The target is an ANTAR domain-containing protein from Streptomyces.

Target sequence: MPIDAAAHFPIERQYVAIERDDLLKKIAGLEKEVGQLRQALVSHAVIDQAIGMVITHGRLLPDQGWDVLRTVSQNTNTKVRLIAEQIVQWPYSGRLPQDIQQALEAALARA

Starting nanobody (VHH), numbered sequentially along the chain: EVQLVESGGGVVQPGGSLRLSCAASGFSLSFYAMHWVRQAPGKGPEWVSSINPFGTITLYADSVKGRFTISRDNSKNTLYLQMNSLRPEDTALYYCARTGTDSNVPWPSLEAIDYSSQGTLVTVSS

The two are predicted to dock like this:
């Protein structure tokens, strides 16, 4: 909309500007929501990857892997997702944080 | 008590082979990245090889690549170094080492080591 044309219809110009601002706010809100959903998908995949690594490392049955992660989470007061991220990086980093490693060792010994 | 006990050193002719073993006790080897380090007479320690806790990633110094093979058997709590095509410059005290959990230094790094063995002498001489 040209600036000069809007001067002849000030109510229409203001209404269009309000609608444009509202649409921009909706777009920003949707972009935030898409970002949050993508993060949730990544977090779920990381947990599944960590379960696979734990059952392989500890020679466990598949249904035991979640219980091990949950136990480590409870004993370290750390969210399962954060523990899973550490476990997935473990082959490349070569180490786990000491509290997570100790809890994992204990949980695997009891399985 | 954490212990690392190595064996398999000795005297060998150039081109020969030796296999070093490192038996761990007091901890589960399966949770640690492990290393072989050597120290030639009159020199500082030299990193030789590393292996991640899973045995899926191995790293070698350029000087030994293609001739040495690091491996681990977590069920026996033992680390190995197979040394083939040995050269006189491979003569050194060889020891195994464990990556500590209380360091923020990336592995492989000598600064990240918290325990090491006493060492076994490998002499390559005609």
């Amino acid at each position: 909309m040209p600036i000069d044309a809007a001067a002849h219809f000030p109510i229409e110009r203001q209404y269009v500007a309000i609608e444009r601002d509202d649409l921009l706010k909706k777009i920003a809100g949707l972009e935030k929501e898409v970002g949050q959903l993508r993060q949730a998908l990544v977090s779920h995949a990381v947990i599944d990857q960590a379960i696979g690594m734990v059952i392989t490392h500890g020679r466990l049955l598949p249904d035991q892997g979640w219980d091990v992660l949950r136990t480590v989470s409870q004993n370290t007061n750390t969210k399962v997702r954060l523990i899973a991220e550490q476990i997935v990086q473990w082959p490349y980093s070569g180490r786990l944080p000491q509290d997570i490693q100790q809890a994992l060792e204990a949980a695997l010994a009891r399985a | 008590e954490v212990q690392l006990v190595e064996s398999g050193g000795g005297v060998v002719q150039p081109g020969g082979s030796l296999r070093l073993s490192c038996a761990a006790s007091g901890f589960s080897l399966s949770f640690y990245a492990m290393h072989w380090v050597r120290q030639a007479p009159g020199k500082g320690p030299e990193w030789v090889s590393s292996i991640n806790p899973f045995g899926t990633i191995t790293l070698y110094a350029d000087s030994v690549k293609g001739r040495f093979t690091i491996s681990r058997d977590n069920s026996k709590n033992t680390l190995y170094l197979q040394m083939n095509s040995l050269r006189p410059e491979d003569t050194a005290l060889y020891y195994c080492a464990r990556t500590g959990t209380d360091s923020n230094v990336p592995w492989p790094s000598l600064e990240a080591i918290d325990y090491s063995s006493q060492g076994t002498l490998v002499t390559v001489s005609s």

None of these binders has been made or assayed, and all structures and effects on binding are computed predictions.

## Trial 1: S30R

Binder S30 hydrogen-bonds through its backbone to target H57. The mutation S30R is predicted to improve binding. Arginine keeps that bond and adds one from its side chain to the backbone of H57, so its longer reach is the likely source of the gain. S30R enters the baseline, the best design so far, on which each trial is built and against which it is judged.

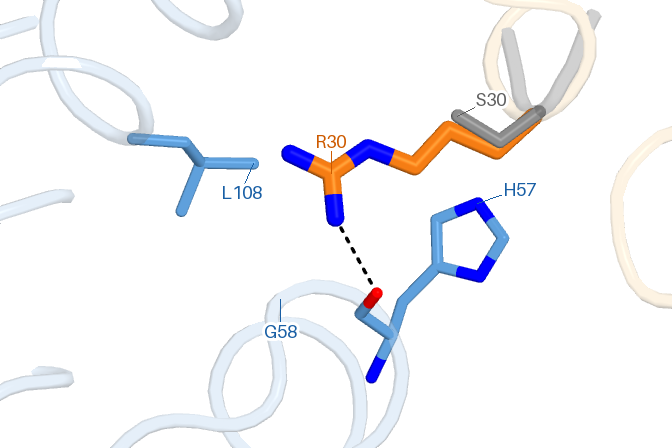
S30R beside target H57, G58 and L108, with the old side chain in gray, the new one in orange and target residues in blue. The close-ups each come from a single predicted structure, whose polar contacts are dashed; the text goes by what most predictions agree on, which may be fewer bonds.

## Trial 2: T101Q and D102K

Binder T101 rests against target Q98, which binder D102 only grazes. Together, T101Q and D102K are predicted to be advantageous, and both are carried forward. The new glutamine lies against the target's own Q101 and hydrogen-bonds to it, K102 stays at the edge of target Q98, and binder A33 loses contact with target G94. The glutamine pairing may explain the gain, but neither mutation is tested alone.

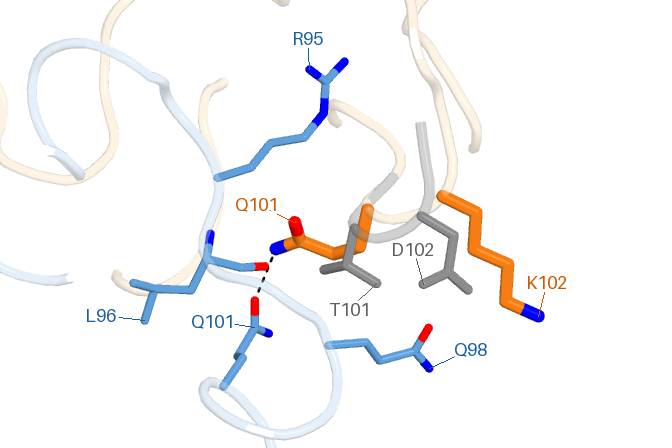
T101Q and D102K with target R95, L96, Q98 and Q101.

## Trial 3: P53A

P53A removes a binder proline that sits against target W90 and G94. The variant is predicted to bind far worse. Alanine reaches only W90, binder R30 loses its bond to the target H57 backbone, and binder W107 loses its hold on target Y92 and S93. Such scattered losses suggest that the rigid proline both fills space and helps position the binder.

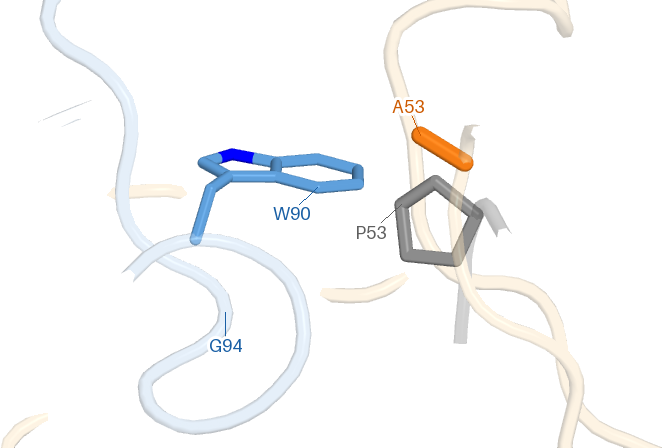
P53A with target W90 and G94.

## Trial 4: G100N and Q101S

The backbone of binder G100 hydrogen-bonds to target R95, while binder Q101 pairs with target Q101. Combining G100N with Q101S is predicted to impair binding severely. No reliable bound arrangement emerges. Serine may be too short to preserve the pairing, or the loop may need the conformational freedom of glycine.

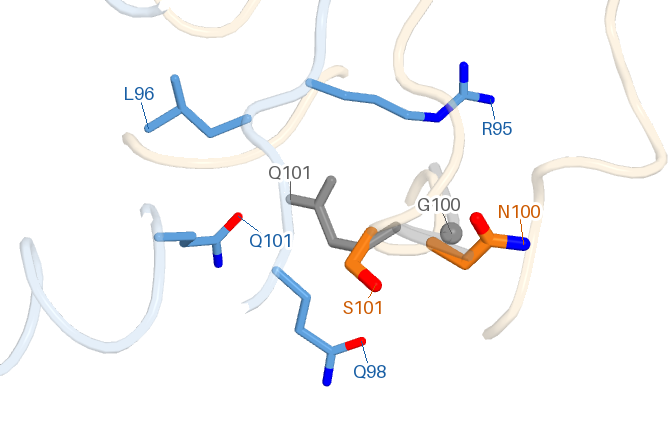
G100N and Q101S overlaid on the baseline pose, with target R95, L96, Q98 and Q101.

## Trial 5: F54T and I57F

Binder F54 lies among target M53, H57, W90 and P91, and binder I57 leans on target Y92. The pair F54T and I57F is predicted to be highly damaging. The binder can no longer be placed with confidence. Threonine probably covers too little of this largely nonpolar patch, although the added bulk at position 57 could also contribute.

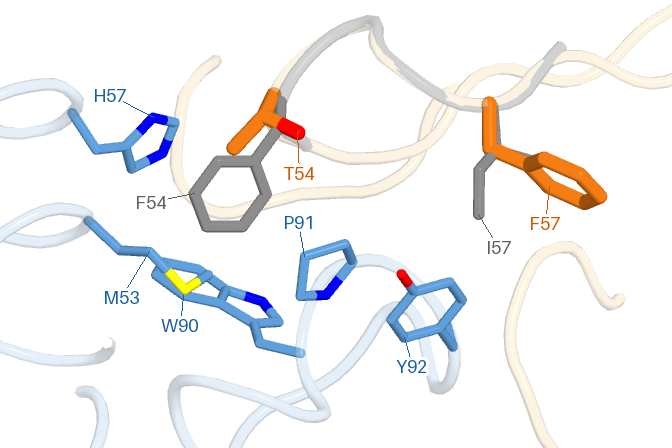
F54T and I57F overlaid on the baseline pose, with target M53, H57, W90, P91 and Y92.

## Trial 6: F31Y and F54L

F31Y adds a hydroxyl to the binder ring that contacts target W90, Q101, L104, E105 and L108, and F54L replaces the ring beside target M53, H57, W90 and P91. Much worse binding is predicted. With the complex left uncertain, a poorly accommodated hydroxyl and a lost aromatic surface are both possible causes.

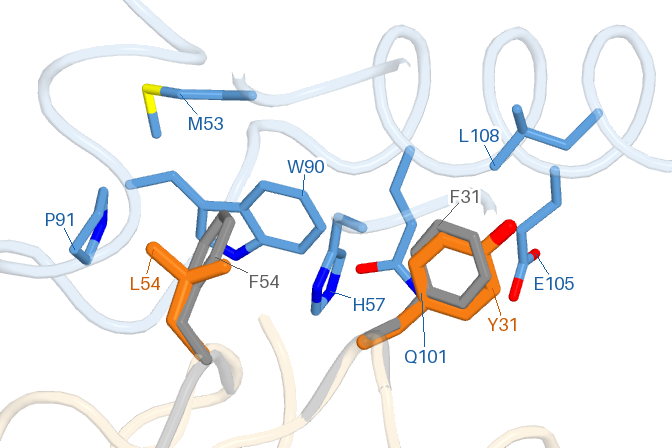
F31Y and F54L overlaid on the baseline pose, with target M53, H57, W90, P91, Q101, E105 and L108.

## Trial 7: P53K and W107S

Binder P53 meets target W90 and G94, while binder W107 covers target S93 and G94 and hydrogen-bonds to the backbone of Y92. P53K with W107S is predicted to impair binding greatly. The model settles on no dependable complex, perhaps because two rings flanking target G94 give way to polar side chains of very different shape.

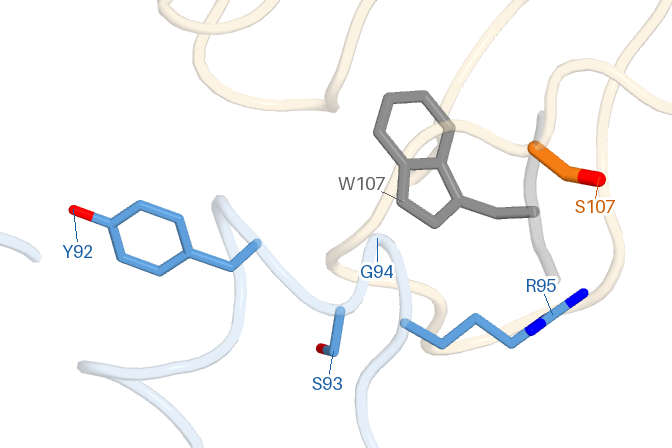
W107S overlaid on the baseline pose, with target Y92, S93, G94 and R95.

## Trial 8: F31W

F31W enlarges the binder ring lodged against target W90, Q101, L104, E105 and L108. This mutation is predicted to be strongly damaging. Tryptophan touches the same residues, while binder A33 regains target G94 and binder Q101 no longer nestles against target Q101. These small shifts do not explain so large a loss, though the bulkier ring may fit less well.

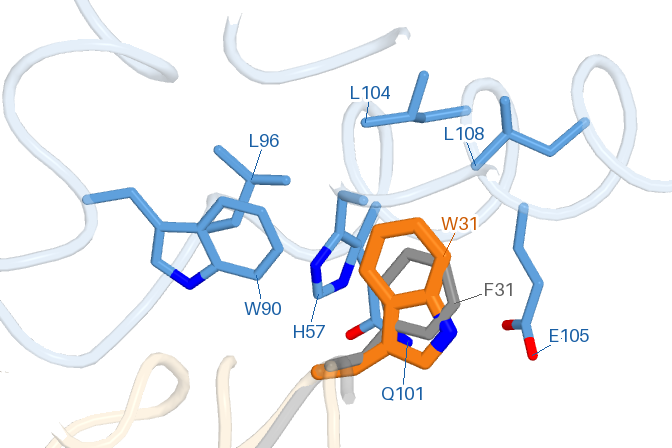
F31W with target H57, W90, L96, Q101, L104, E105 and L108.

## Trial 9: F54L

F54L now appears alone, at the binder position facing target M53, H57, W90 and P91. The design is predicted to bind much worse, and its position on the target is unresolved. Hydrophobicity alone seems insufficient here, which points to a need for the broad, flat ring. F54L could thus account for the result of trial 6, leaving the effect of F31Y unknown.

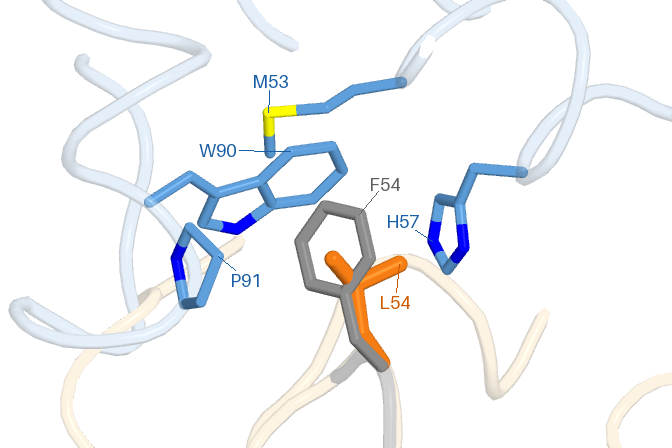
F54L overlaid on the baseline pose, with target M53, H57, W90 and P91.

## Trial 10: V105Q

Binder V105 uses its backbone to hydrogen-bond to target R95. V105Q is predicted to be tolerated, with binding essentially unchanged. The bond persists, and binder A33 recovers its contact with target G94. A main-chain interaction presumably depends little on the side chain. With no clear gain, the baseline keeps valine.

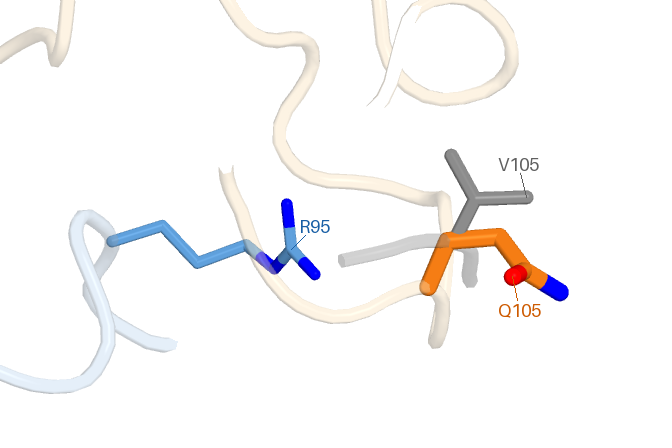
V105Q with target R95.

## Trial 11: N52M

N52M replaces a binder amide that hydrogen-bonds to the backbone of target P91. It is predicted to impair binding sharply. Methionine still touches P91 but cannot donate a hydrogen bond to its carbonyl, and nonpolar contact appears to be a poor substitute.

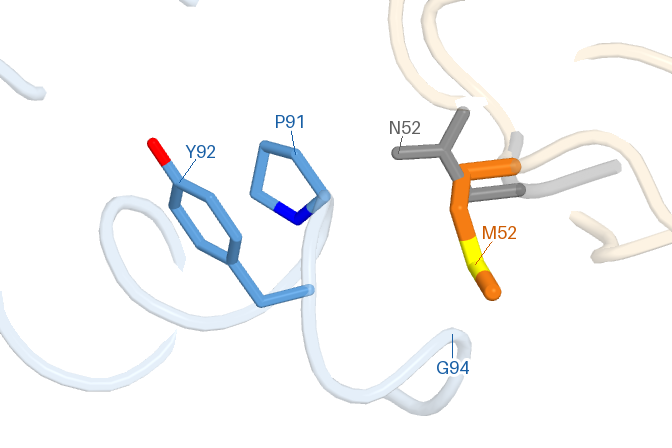
N52M with target P91, Y92 and G94.

## Trial 12: N52W and P106D

Binder N52 bonds to the backbone of target P91, whereas binder P106 merely brushes target R95. N52W and P106D are jointly predicted to be very damaging, and no trustworthy complex results. Tryptophan is probably too large to reproduce the asparagine's bond, and removing the proline may loosen the loop that carries binder W107.

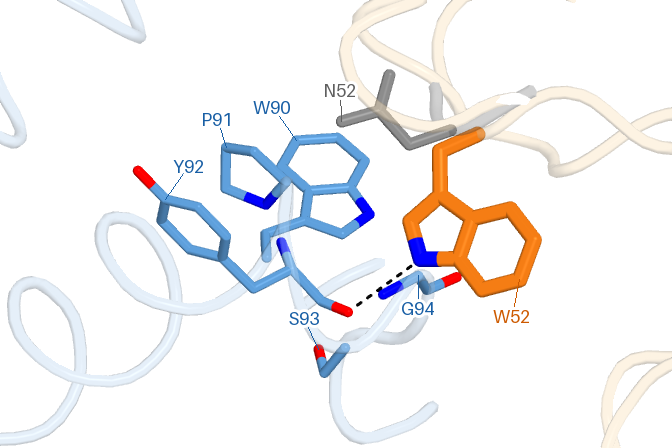
N52W with target W90, P91, Y92, S93 and G94.

## Trial 13: I57Y and Q101E

In the baseline, binder I57 contacts target Y92 and binder Q101 bonds to target Q101. With I57Y and Q101E, the nanobody is predicted to bind far worse. Its new contacts cannot be assigned reliably. Glutamate lacks the amide's hydrogen-bond donor and may be repelled by nearby target D99, while tyrosine may crowd target Y92.

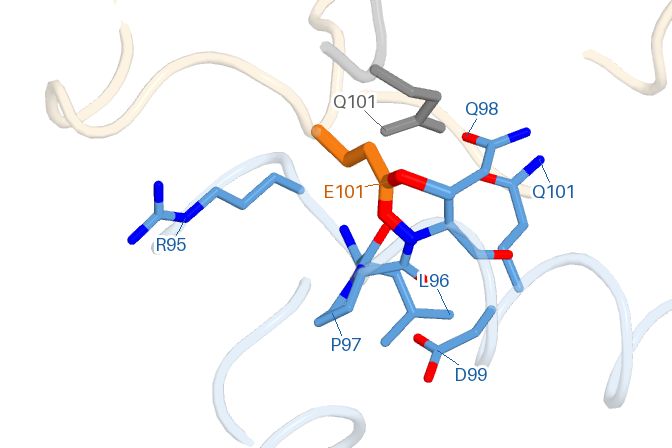
Binder Q101E with target R95, L96, P97, Q98, D99 and Q101.

## Trial 14: F54Q

F54Q puts a polar side chain where the binder's ring meets target M53, H57, W90 and P91. The change is predicted to be severely damaging. Glutamine retains only the contact with P91, supporting the inference that an aromatic ring is needed to span this patch.

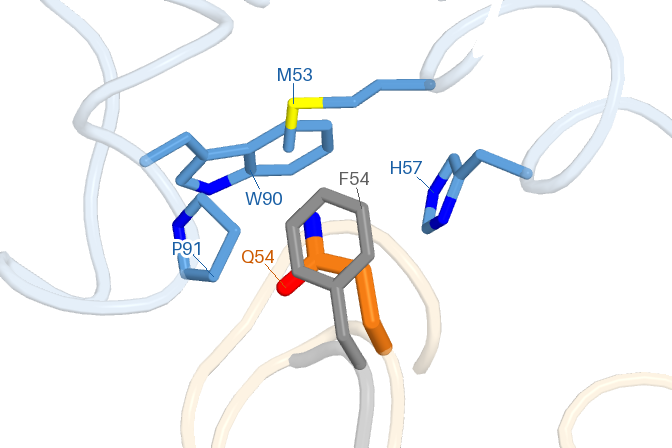
F54Q with target M53, H57, W90 and P91.

## Trial 15: F54K and W107D

F54K and W107D introduce charges at two binder sites, the first facing the patch around target W90 and the second lying along target Y92, S93 and G94. They are predicted to impair binding heavily. The variant has no well-defined placement, plausibly because it gives up both aromatic surfaces for groups that are costly to remove from water.

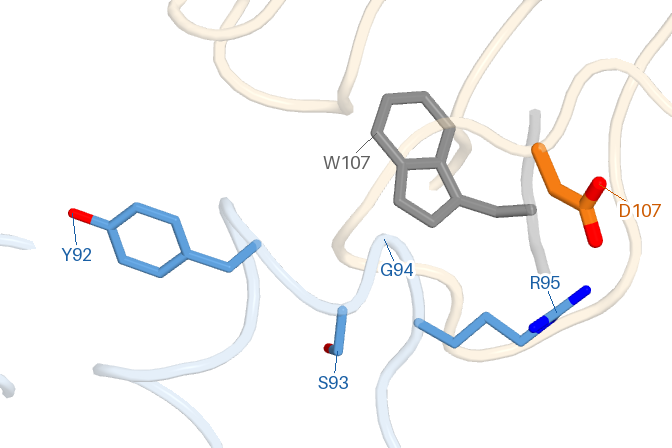
W107D overlaid on the baseline pose, with target Y92, S93, G94 and R95.

## Trial 16: L29F

Binder L29 makes no lasting contact with the target. L29F is predicted to improve binding, and it joins the baseline. The phenylalanine has no steady target contact either, but binder S28 now meets target E105 and binder F31 extends to target L96. The effect is probably indirect, with the larger side chain adjusting the loop that presents these neighbours.

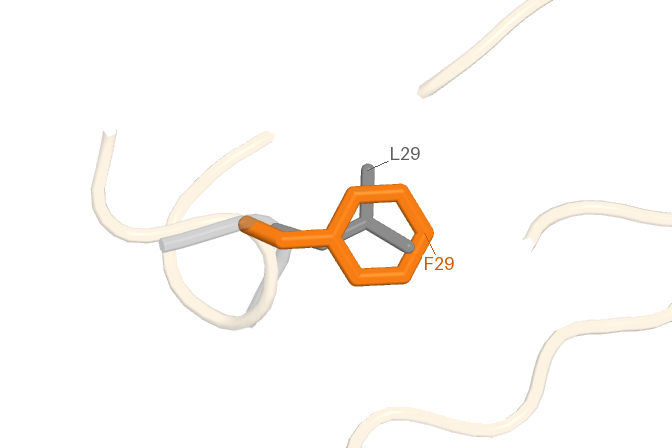
L29F, with no target residue close enough to be drawn.

## Trial 17: R30S and W107E

Binder R30 hydrogen-bonds to target H57 while lying near the like-charged target R59, and binder W107 engages target Y92, S93 and G94. The reversion R30S, combined with W107E, is predicted to bind much worse. S30 makes a side-chain bond to H57, and E107 trades the tryptophan's contacts for a salt bridge with target R95. Binder F31 gains contact with H57, and a backbone bond to R95 passes from binder G100 to S103. The salt bridge apparently cannot offset the combined losses.

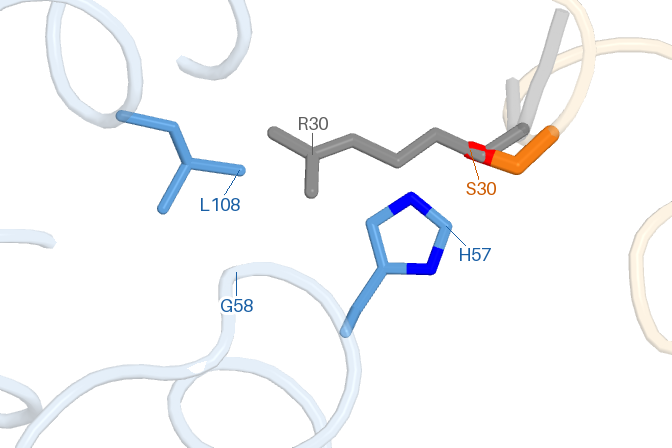
R30S with target H57, G58 and L108.

## Trial 18: S28H and F31S

Binder S28 touches target E105, and binder F31 sits among target W90, L96, Q101, L104, E105 and L108. S28H with F31S is predicted to be highly damaging. No convincing complex is obtained. Serine would probably leave the hydrophobic site unfilled, though a contribution from the histidine cannot be excluded.

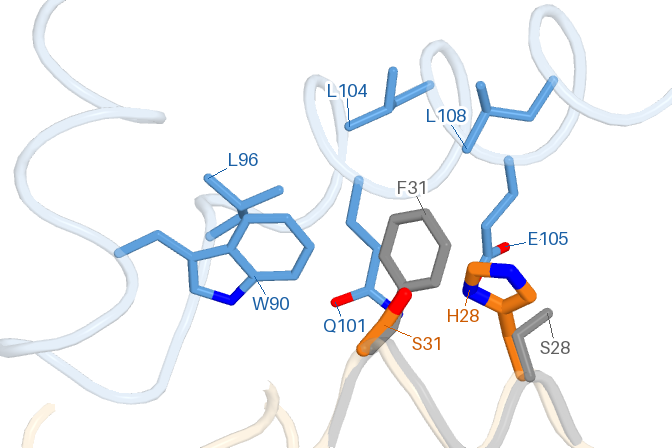
S28H and F31S overlaid on the baseline pose, with target W90, L96, Q101, L104, E105 and L108.

## Trial 19: P53Q and W107H

P53Q alters the binder proline beside target W90 and G94, and W107H shrinks the ring along target Y92, S93 and G94. The combination is predicted to impair binding greatly, leaving the bound geometry uncertain. Glutamine lacks proline's rigidity and histidine offers less surface than tryptophan, so either could be responsible.

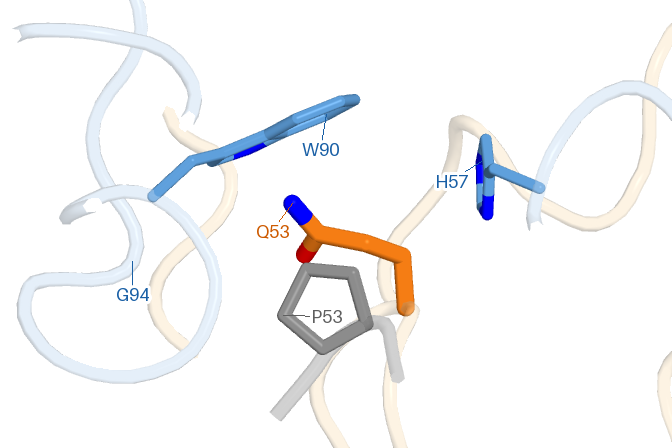
P53Q with target H57, W90 and G94.

## What the predictions favor

The best design overall comes from trial 16 and carries L29F, S30R, T101Q and D102K. It is predicted to bind far better than the starting nanobody, and its interface is modelled with confidence.

Final sequence: EVQLVESGGGVVQPGGSLRLSCAASGFSFRFYAMHWVRQAPGKGPEWVSSINPFGTITLYADSVKGRFTISRDNSKNTLYLQMNSLRPEDTALYYCARTGQKSNVPWPSLEAIDYSSQGTLVTVSS

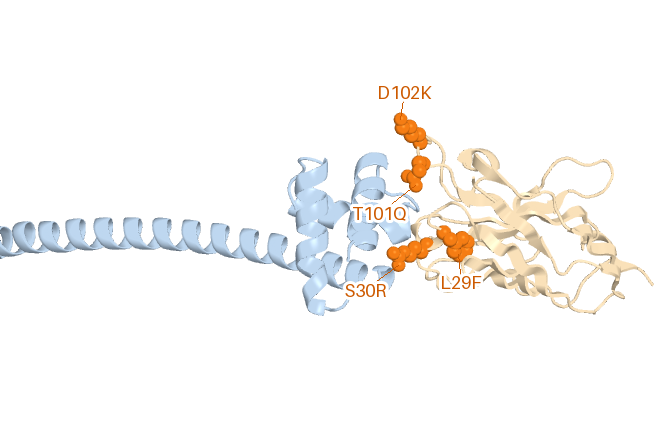
The final complex, with the target in pale blue, the binder in pale orange and the side chains that differ from the start as orange spheres.

The predictions favor a binder that surrounds target W90 with closely fitting rings. Binder F31 lies between W90 and the helix bearing target L104 and L108, binder F54 spans target M53, H57, W90 and P91, and binder P53 sits against target W90 and G94. Alongside them, hydrogen-bond donors meet the target backbone: a compact amide at binder position 52 for P91, and a tryptophan at position 107 for Y92, although W107 is only ever changed together with another residue.

Around this core, long polar side chains are favored, with binder R30 reaching target H57 and binder Q101 and K102 bonding to target Q101 and Q98 in the final model. Phenylalanine at binder position 29 appears to help indirectly. Target R95 is held partly through the binder's backbone, and position 105 accepts either valine or glutamine.

The clearest changes to avoid in the binder are enlarging F31 to tryptophan, replacing F54 with an aliphatic or polar residue, removing P53 and giving up the hydrogen bond of N52. Paired mutations also argue, less directly, against shrinking F31, replacing W107 or placing an aromatic ring at position 57.